The surface that this minibinder covers is made mostly of loops. A hydrophobic patch of proline, phenylalanine, methionine and isoleucine lies beside exposed backbone and a scattering of charged side chains. It belongs to an NAD(P)-dependent oxidoreductase from Bacillales.

Target sequence: MSLKGLSVSGRVRSDGIDYYATPNWATEELIKREKFEGLILEPCSGAGAISKVLEENGLDVISSDIRIDEHIYGEKGIDLLSIEETQAKNIITNPPFFMATESVEKSLDLIPDGGKVAMILKIQFLEGQKRYNFFQSTPLRRVYVFCKRVVFWNELLQVDDGNRSKHGGTICFAWYVWEKGYKGKPEIEWIL

Starting binder, 64 residues: DPELDALVERVLARFRAEGGEFSADATHDLVLEDPAQADAEPSPSLVWRVYAAMSERLLREARQ

Here is the predicted structure of the unmutated complex.
Amino acid sequence: MSLKGLSVSGRVRSDGIDYYATPNWATEELIKREKFEGLILEPCSGAGAISKVLEENGLDVISSDIRIDEHIYGEKGIDLLSIEETQAKNIITNPPFFMATESVEKSLDLIPDGGKVAMILKIQFLEGQKRYNFFQSTPLRRVYVFCKRVVFWNELLQVDDGNRSKHGGTICFAWYVWEKGYKGKPEIEWIL
Amino acid sequence: DPELDALVERVLARFRAEGGEFSADATHDLVLEDPAQADAEPSPSLVWRVYAAMSERLLREARQ
């Protein structure tokens, strides 16, 4: 069993700071199935797990995060929810769940028609009375459900003894893809 | 912003006293439970900025 690196007293070592990274294979499964043309913004980049996979696959990426410490990949101190404009046609990110709906709405507002928004979120995002109107008024096009468990690793932990703090092993995740201007019903696909 | 700073201090104090995982979603829970926020739900941007301020401070302290 992996420990999360935080003490009971709330004291925090550097290995307990929340830099849980989207595993490379999860991002690879997205770009295998979705075409992204044009500039991509990753506005919750953390240490760059998603950004680096996209870049290694020849995609053009702008990265930013609201945090300002030296581990941030890309531009620091940028609040996604306060961005007024971007040159990006697409947005791909792993946002905090508490602001997932706001992150999607902001992202759709920022991109041009035909652009895509992709977010990795737990499957529970599909349900909830508060999100009914959100799903009725946004152009969700595809949901790619991961059949196996997606494990998020803390990037600040050095794996010297083989143990890492990890996240997500008991929760189901999916890539949710919106396409601005899409008028149809969403489709569900499964990633084995 | 004195109100943001005061909120950050209160949430950080509770995090230190209660323990648990430090994360953006955990910070959201602590902000929702703050007595000074009882009359209105805090905006996502406020929570996000509290999280960023706490992250910076906790990381600095971990390096001592």
């Amino acid at each position: 069993m992996s420990l999360k690196g935080l003490s009971v007293s709330g004291r925090v070592r550097s290995d307990g700071i929340d830099y849980y990274a989207t595993p490379n294979w999860a991002t690879e499964e997205l770009i295998k199935r979705e075409k992204f043309e044009g500039l991509i913004l990753e506005p919750c980049s953390g240490a760059g797990a998603i950004s680096k996979v996209l870049e290694e696959n020849g995609l053009d990426v702008i990265s930013s995060d609201i945090r300002i410490d030296e581990h941030i990949y890309g531009e620091k101190g940028i609040d996604l929810l306060s961005i007024e404009e971007t040159q990006a046609k697409n947005i791909i990110t792993n946002p905090p769940f508490f602001m997932a709906t706001e992150s999607v709405e902001k992202s759709l507002d920022l991109i041009p028609d035909g652009g895509k928004v992709a977010m990795i979120l737990k499957i529970q995002f599909l349900e909830g009375q508060k999100r009914y109107n959100f799903f009725q008024s946004t152009p969700l096009r595809r949901v790619y459900v991961f059949c196996k468990r997606v494990v998020f690793w803390n990037e600040l932990l050095q794996v010297d003894d083989g143990n890492r703090s990890k996240h997500g092993g008991t929760i189901c995740f999916a890539w949710y893809v919106w396409e601005k201007g899409y008028k149809g019903k969403p489709e569900i696909e499964w990633i084995l | 912003d004195p109100e943001l700073d005061a909120l950050v201090e209160r949430v950080l104090a509770r995090f230190r006293a209660e323990g648990g995982e430090f994360s953006a979603d955990a910070t959201h829970d602590l902000v929702l439970e703050d007595p000074a926020q009882a009359d209105a739900e805090p905006s996502p941007s406020l929570v996000w900025r509290v999280y960023a301020a706490m992250s910076e401070r906790l990381l600095r302290e971990a390096r001592q």

All structures and all effects on binding described here are computed, and none is measured.

The starting binder lays helix 3 across target I66, R67 and F98, while the beginning of helix 2 meets the target loop from P96 to F98. Each mutant is a set of binder substitutions made in the running best, which at first is the starting design.

The first mutant is E21F+A24Y+P44Q. Binder E21 rests on target Y20 and hydrogen-bonds to H167, A24 touches target P96 and bonds through its backbone to D18, and P44 meets target E102. Against the running best, this variant loses heavily on predicted affinity. It has no reliable docked position, so the blame cannot be divided, although enlarging three interface residues at once may spoil the fit.

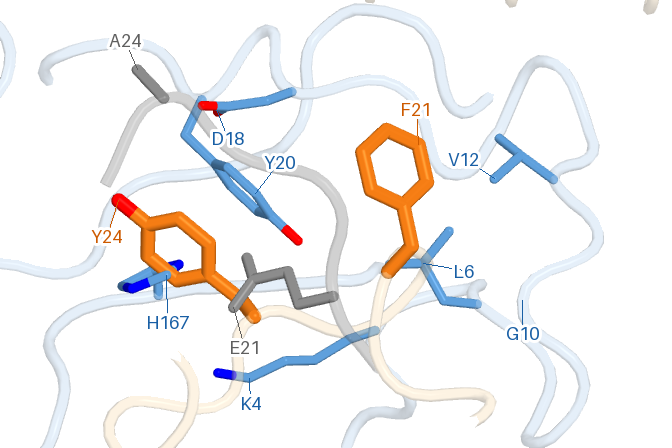
E21F and A24Y are laid onto the earlier pose near target D18, Y20 and H167, with old side chains gray, new ones orange and target residues blue. Only one of the repeated predictions is pictured each time, with dashes for its possible hydrogen bonds; the description keeps to bonds found in a majority of the models.

E18S+E21P changes E18 in helix 1, which has no lasting target contact, and loop residue E21, the partner of target Y20 and H167. With both present, the binder's modelled hold stays about the same, and the starting design is kept. The binder sits differently, with P21 only grazing target Y20, which suggests that the glutamate's contacts are dispensable.

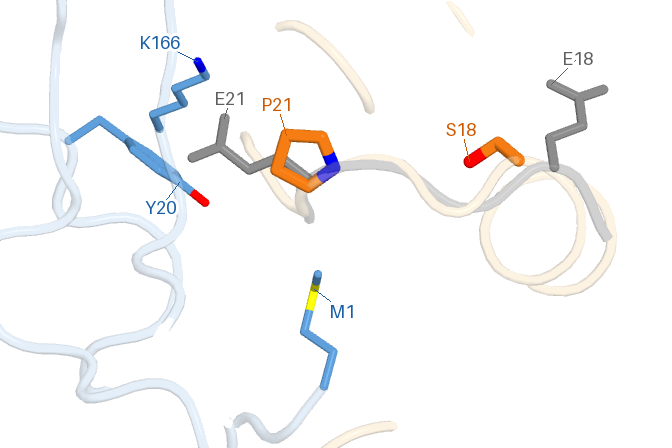
E21P and E18S are shown with target M1, Y20 and K166, the old binder laid onto the new pose.

H28N+A52R replaces a helix 2 histidine lying against target F98 and a helix 3 alanine lying against target I66. In summary, the prediction is a large setback. No dependable complex emerges. Arginine may be too bulky beside target I66, or asparagine may cover F98 less well than a ring does.

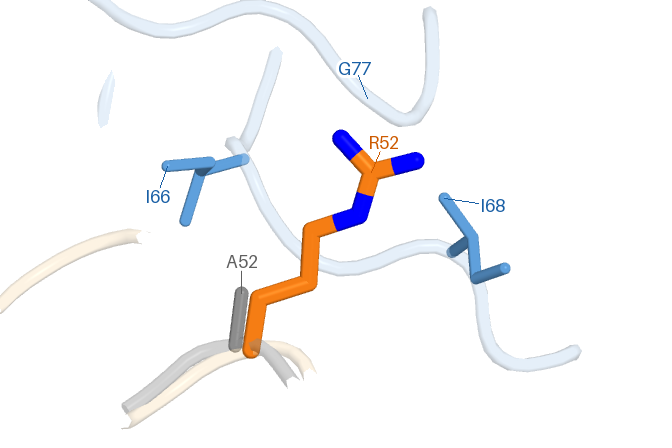
A52R is shown with target I66, I68 and G77.

W48M+S55A alters helix 3, where W48 sits among target I66, P96, F98 and M99, and S55 brushes target I17 and R67. If the pair is applied, predicted binding goes up, and this mutant becomes the running best. M48 keeps the tryptophan's partners, A55 settles against target R67, and a shift in pose brings binder P44 onto target L81 and M99. Flexible methionine may let the helix seat more closely, though the alanine could contribute as well.

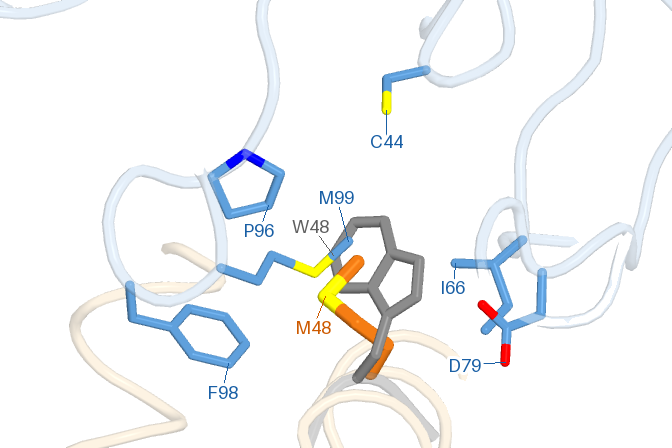
W48M is shown among target I66, P96, F98 and M99.

A24P+L30N falls in helix 2, where A24 touches target P96 and L30 makes no regular contact with the target. We would expect binding far weaker than the running best's. The binder cannot be placed with confidence. A polar asparagine could weaken the binder's own hydrophobic packing, but this mutant does not separate the two substitutions.

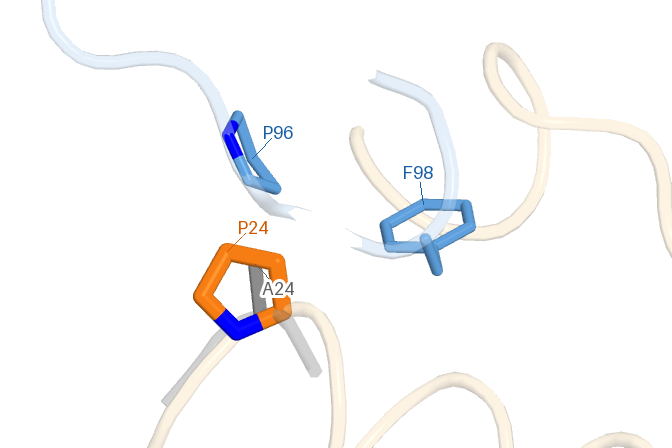
A24P is laid onto the earlier pose beside target P96 and F98.

E21P+E41P puts prolines into two binder loops. E21 currently lies against target Y20 and hydrogen-bonds to it, while E41 has no persistent partner on the target. The computed verdict is improvement, and both substitutions are carried forward. The pose shifts, yet neither proline holds a target contact, so the contacts do not explain the gain. Stiffer loops or reduced negative charge are possible causes.

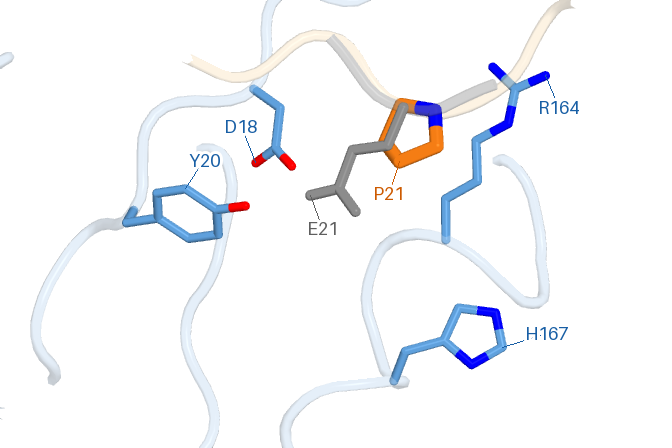
E21P is shown with target D18, Y20, R164 and H167.

S45T+A55D returns to helix 3, where S45 hydrogen-bonds to target D79 and A55 rests on target R67. This variant loses to the running best on predicted affinity. T45 gives up the hydrogen bond and only skims target D79 and L81. D55 still meets target R67 but lies near the negative D69, and binder A52 slips off R67. Both the lost bond and charge repulsion are plausible costs.

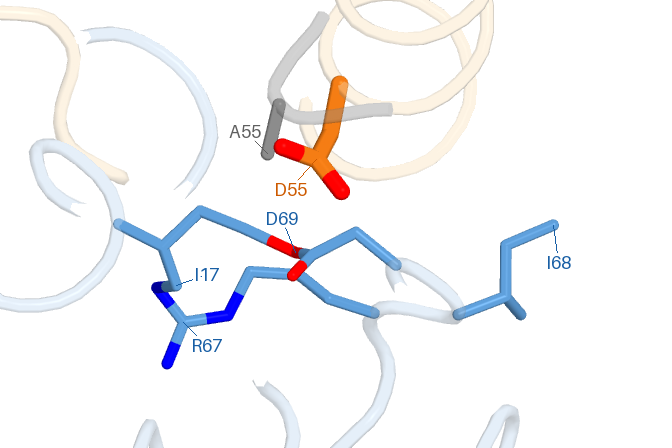
A55D is shown with target I17, R67, I68 and D69.

D25E+A52L lengthens two side chains. D25 in helix 2 touches target P96 and F97 and hydrogen-bonds to the backbone of F97 and F98, while A52 contacts target I66 and R67. With this pair present, the binder's hold is predicted to loosen greatly. E25 keeps the hydrogen bonds and L52 keeps its partners, but binder A24 and M48 leave target P96, and S23 leaves target Y20. The longer side chains seem to preserve their own contacts by displacing their neighbours.

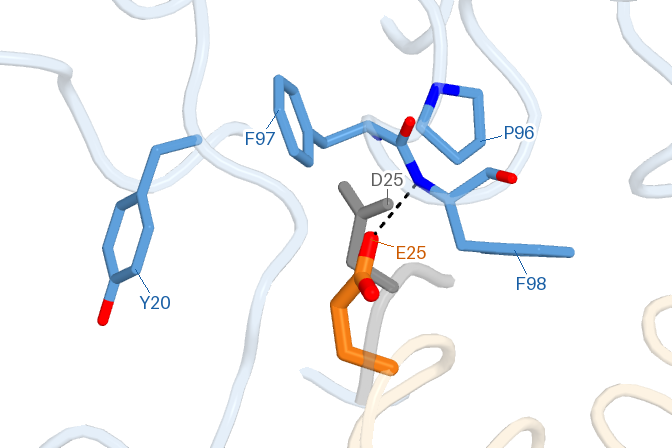
D25E is shown with target Y20, P96, F97 and F98.

D25E+Y51K combines the same lengthening at the target's F97 and F98 backbone with replacement of Y51, a helix 3 residue lying against target R67. The computed result is a severe setback. No trustworthy pose is found. Lysine would bring a positive charge toward the arginine in place of an aromatic ring, perhaps compounding a poor fit of the glutamate.

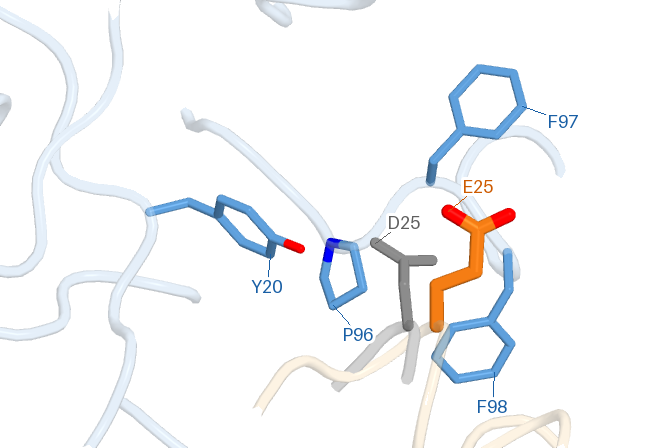
D25E is laid onto the earlier pose near target Y20, P96, F97 and F98.

V47I+M48T changes neighbours in helix 3: V47 touches target F98, and M48 spans target I66, P96, F98 and M99. If these are applied, predicted binding falls sharply. I47 still meets target F98, but T48 reaches only F98 and M99. Binder D25 also loses target P96, and P44 loses target M99. Threonine is probably too short and polar for this patch, although its effect is not isolated.

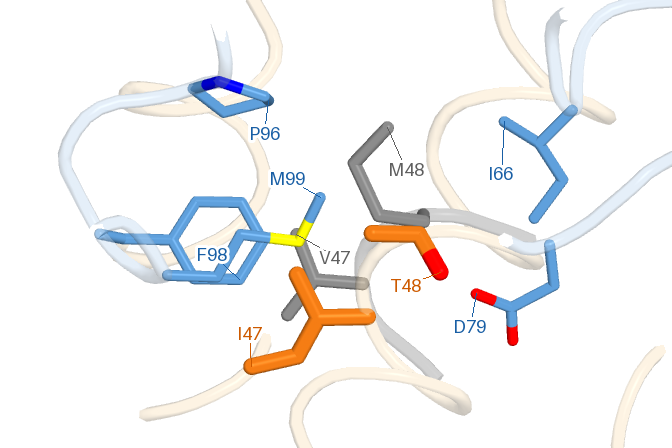
M48T and V47I are shown with target I66, P96, F98 and M99.

A24M+D25Q replaces the alanine on target P96 and the aspartate bonded to the target's F97 and F98 backbone. We would expect much weaker binding than the running best's. M24 keeps target P96 and adds contact with D18, and binder F22 gains a backbone bond to target I17. However, Q25 abandons the aspartate's hydrogen bonds, and binder S23, M48 and A52 part from target Y20, M99 and I66, respectively. The new contacts apparently cannot repay these losses.

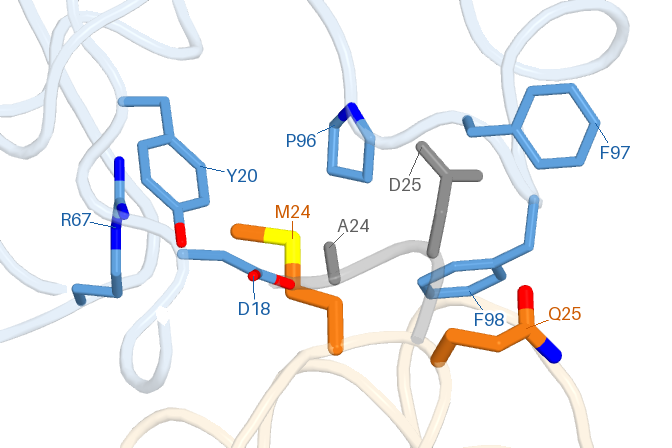
A24M and D25Q are shown with target D18, P96, F97 and F98.

D25W+R63H exchanges that same backbone-binding aspartate along with R63, which forms a salt bridge from the end of helix 3 to target E70. The predicted verdict is major impairment. The binder's position becomes uncertain. Tryptophan cannot accept hydrogen bonds as a carboxylate does, and histidine is usually uncharged, so both polar attachments may be gone.

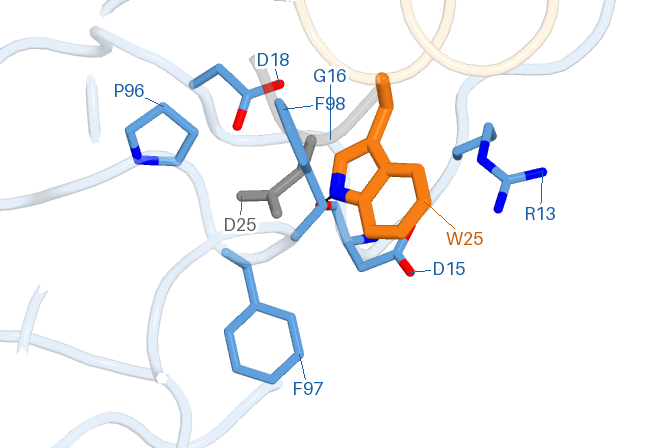
D25W is shown with target D18, P96, F97 and F98.

A24P+L30N+A36L changes the alanine on target P96 and two residues without steady target partners, L30 in helix 2 and A36 in the following loop. Against the running best, it loses by a wide margin on modelled affinity. Again there is no reliable pose to interpret. The resemblance to A24P+L30N suggests that the trouble lies within that shared pair.

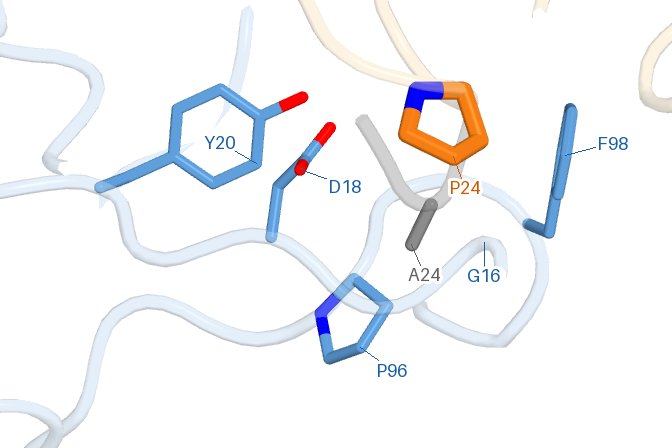
A24P is shown with target D18, Y20, P96 and F98.

In F22H+A55F, loop residue F22 starts out against target I17, with a backbone bond to D18, and A55 against target R67. Provided both substitutions are present, the hold is expected to loosen. H22 merely grazes target D15 and G16. F55 reaches target I17, Y19 and R67, but binder E56 loses target I68. The added ring may displace the helix, or simply fail to make up for the loop's lost grip.

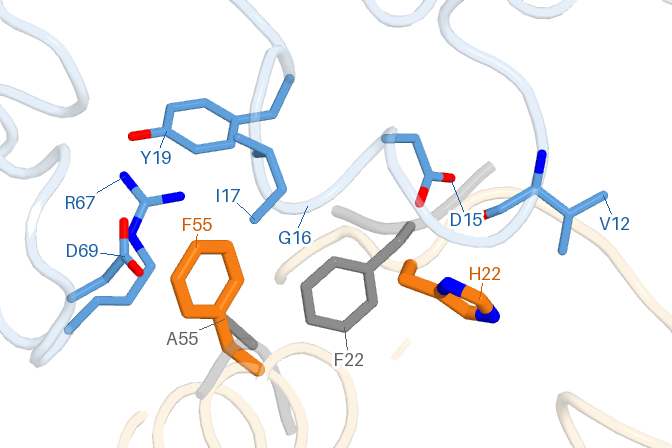
F22H and A55F are shown with target D15, G16, I17, Y19 and R67.

A24P+A36L+Q37F replaces the alanine on target P96 and two loop residues that keep no contact with the target. The prediction is an improvement, making this the running best. P24 stays on target P96, L36 and F37 form no lasting target contacts, and a shift brings binder F15 onto target S7. Proline often suits the start of a helix, but no single substitution can be credited. Its acceptance here points to L30N as the likelier culprit in the earlier A24P mutants.

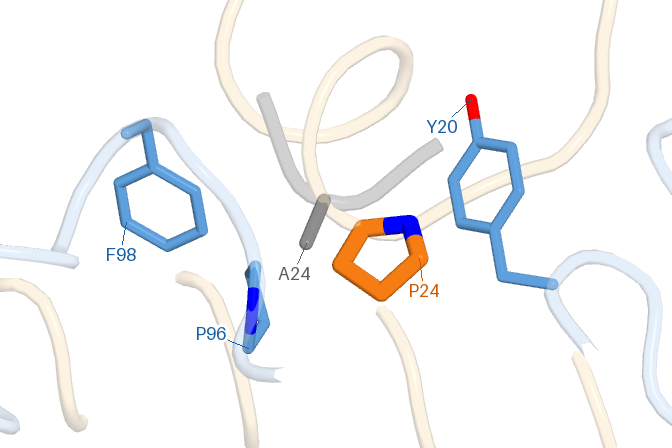
A24P is shown with target Y20, P96 and F98.

This mutant is the best overall, with a confidently modelled interface and predicted binding far better than the start's. It carries E21P+A24P+A36L+Q37F+E41P+W48M+S55A.

Final binder: DPELDALVERVLARFRAEGGPFSPDATHDLVLEDPLFADAPPSPSLVMRVYAAMAERLLREARQ

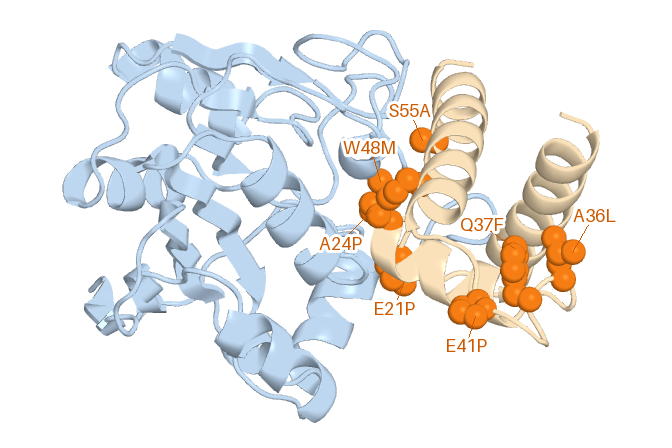
The whole final complex is shown with the target pale blue, the binder pale orange and the side chains that differ from the start as orange spheres.

The predictions favor a binder that covers target I66, P96, F98 and M99 with a long, flexible hydrophobic side chain at position 48, supported by binder H28, P44 and V47. They favor aspartate at 25 for the target's F97 and F98 backbone, serine at 45 for target D79, and a compact residue at 24 against target P96. Along target I66 and R67, the preferred face of helix 3 has tyrosine at 51 and alanines at 52 and 55. Prolines suit the binder loops at 21 and 41.

Because the substitutions come in groups, the cautions are inferences. The predictions argue against larger residues at binder positions 25 and 52, a short polar one at 48, negative charge or bulk at 55, and asparagine in place of L30, even though that leucine makes no steady contact with the target.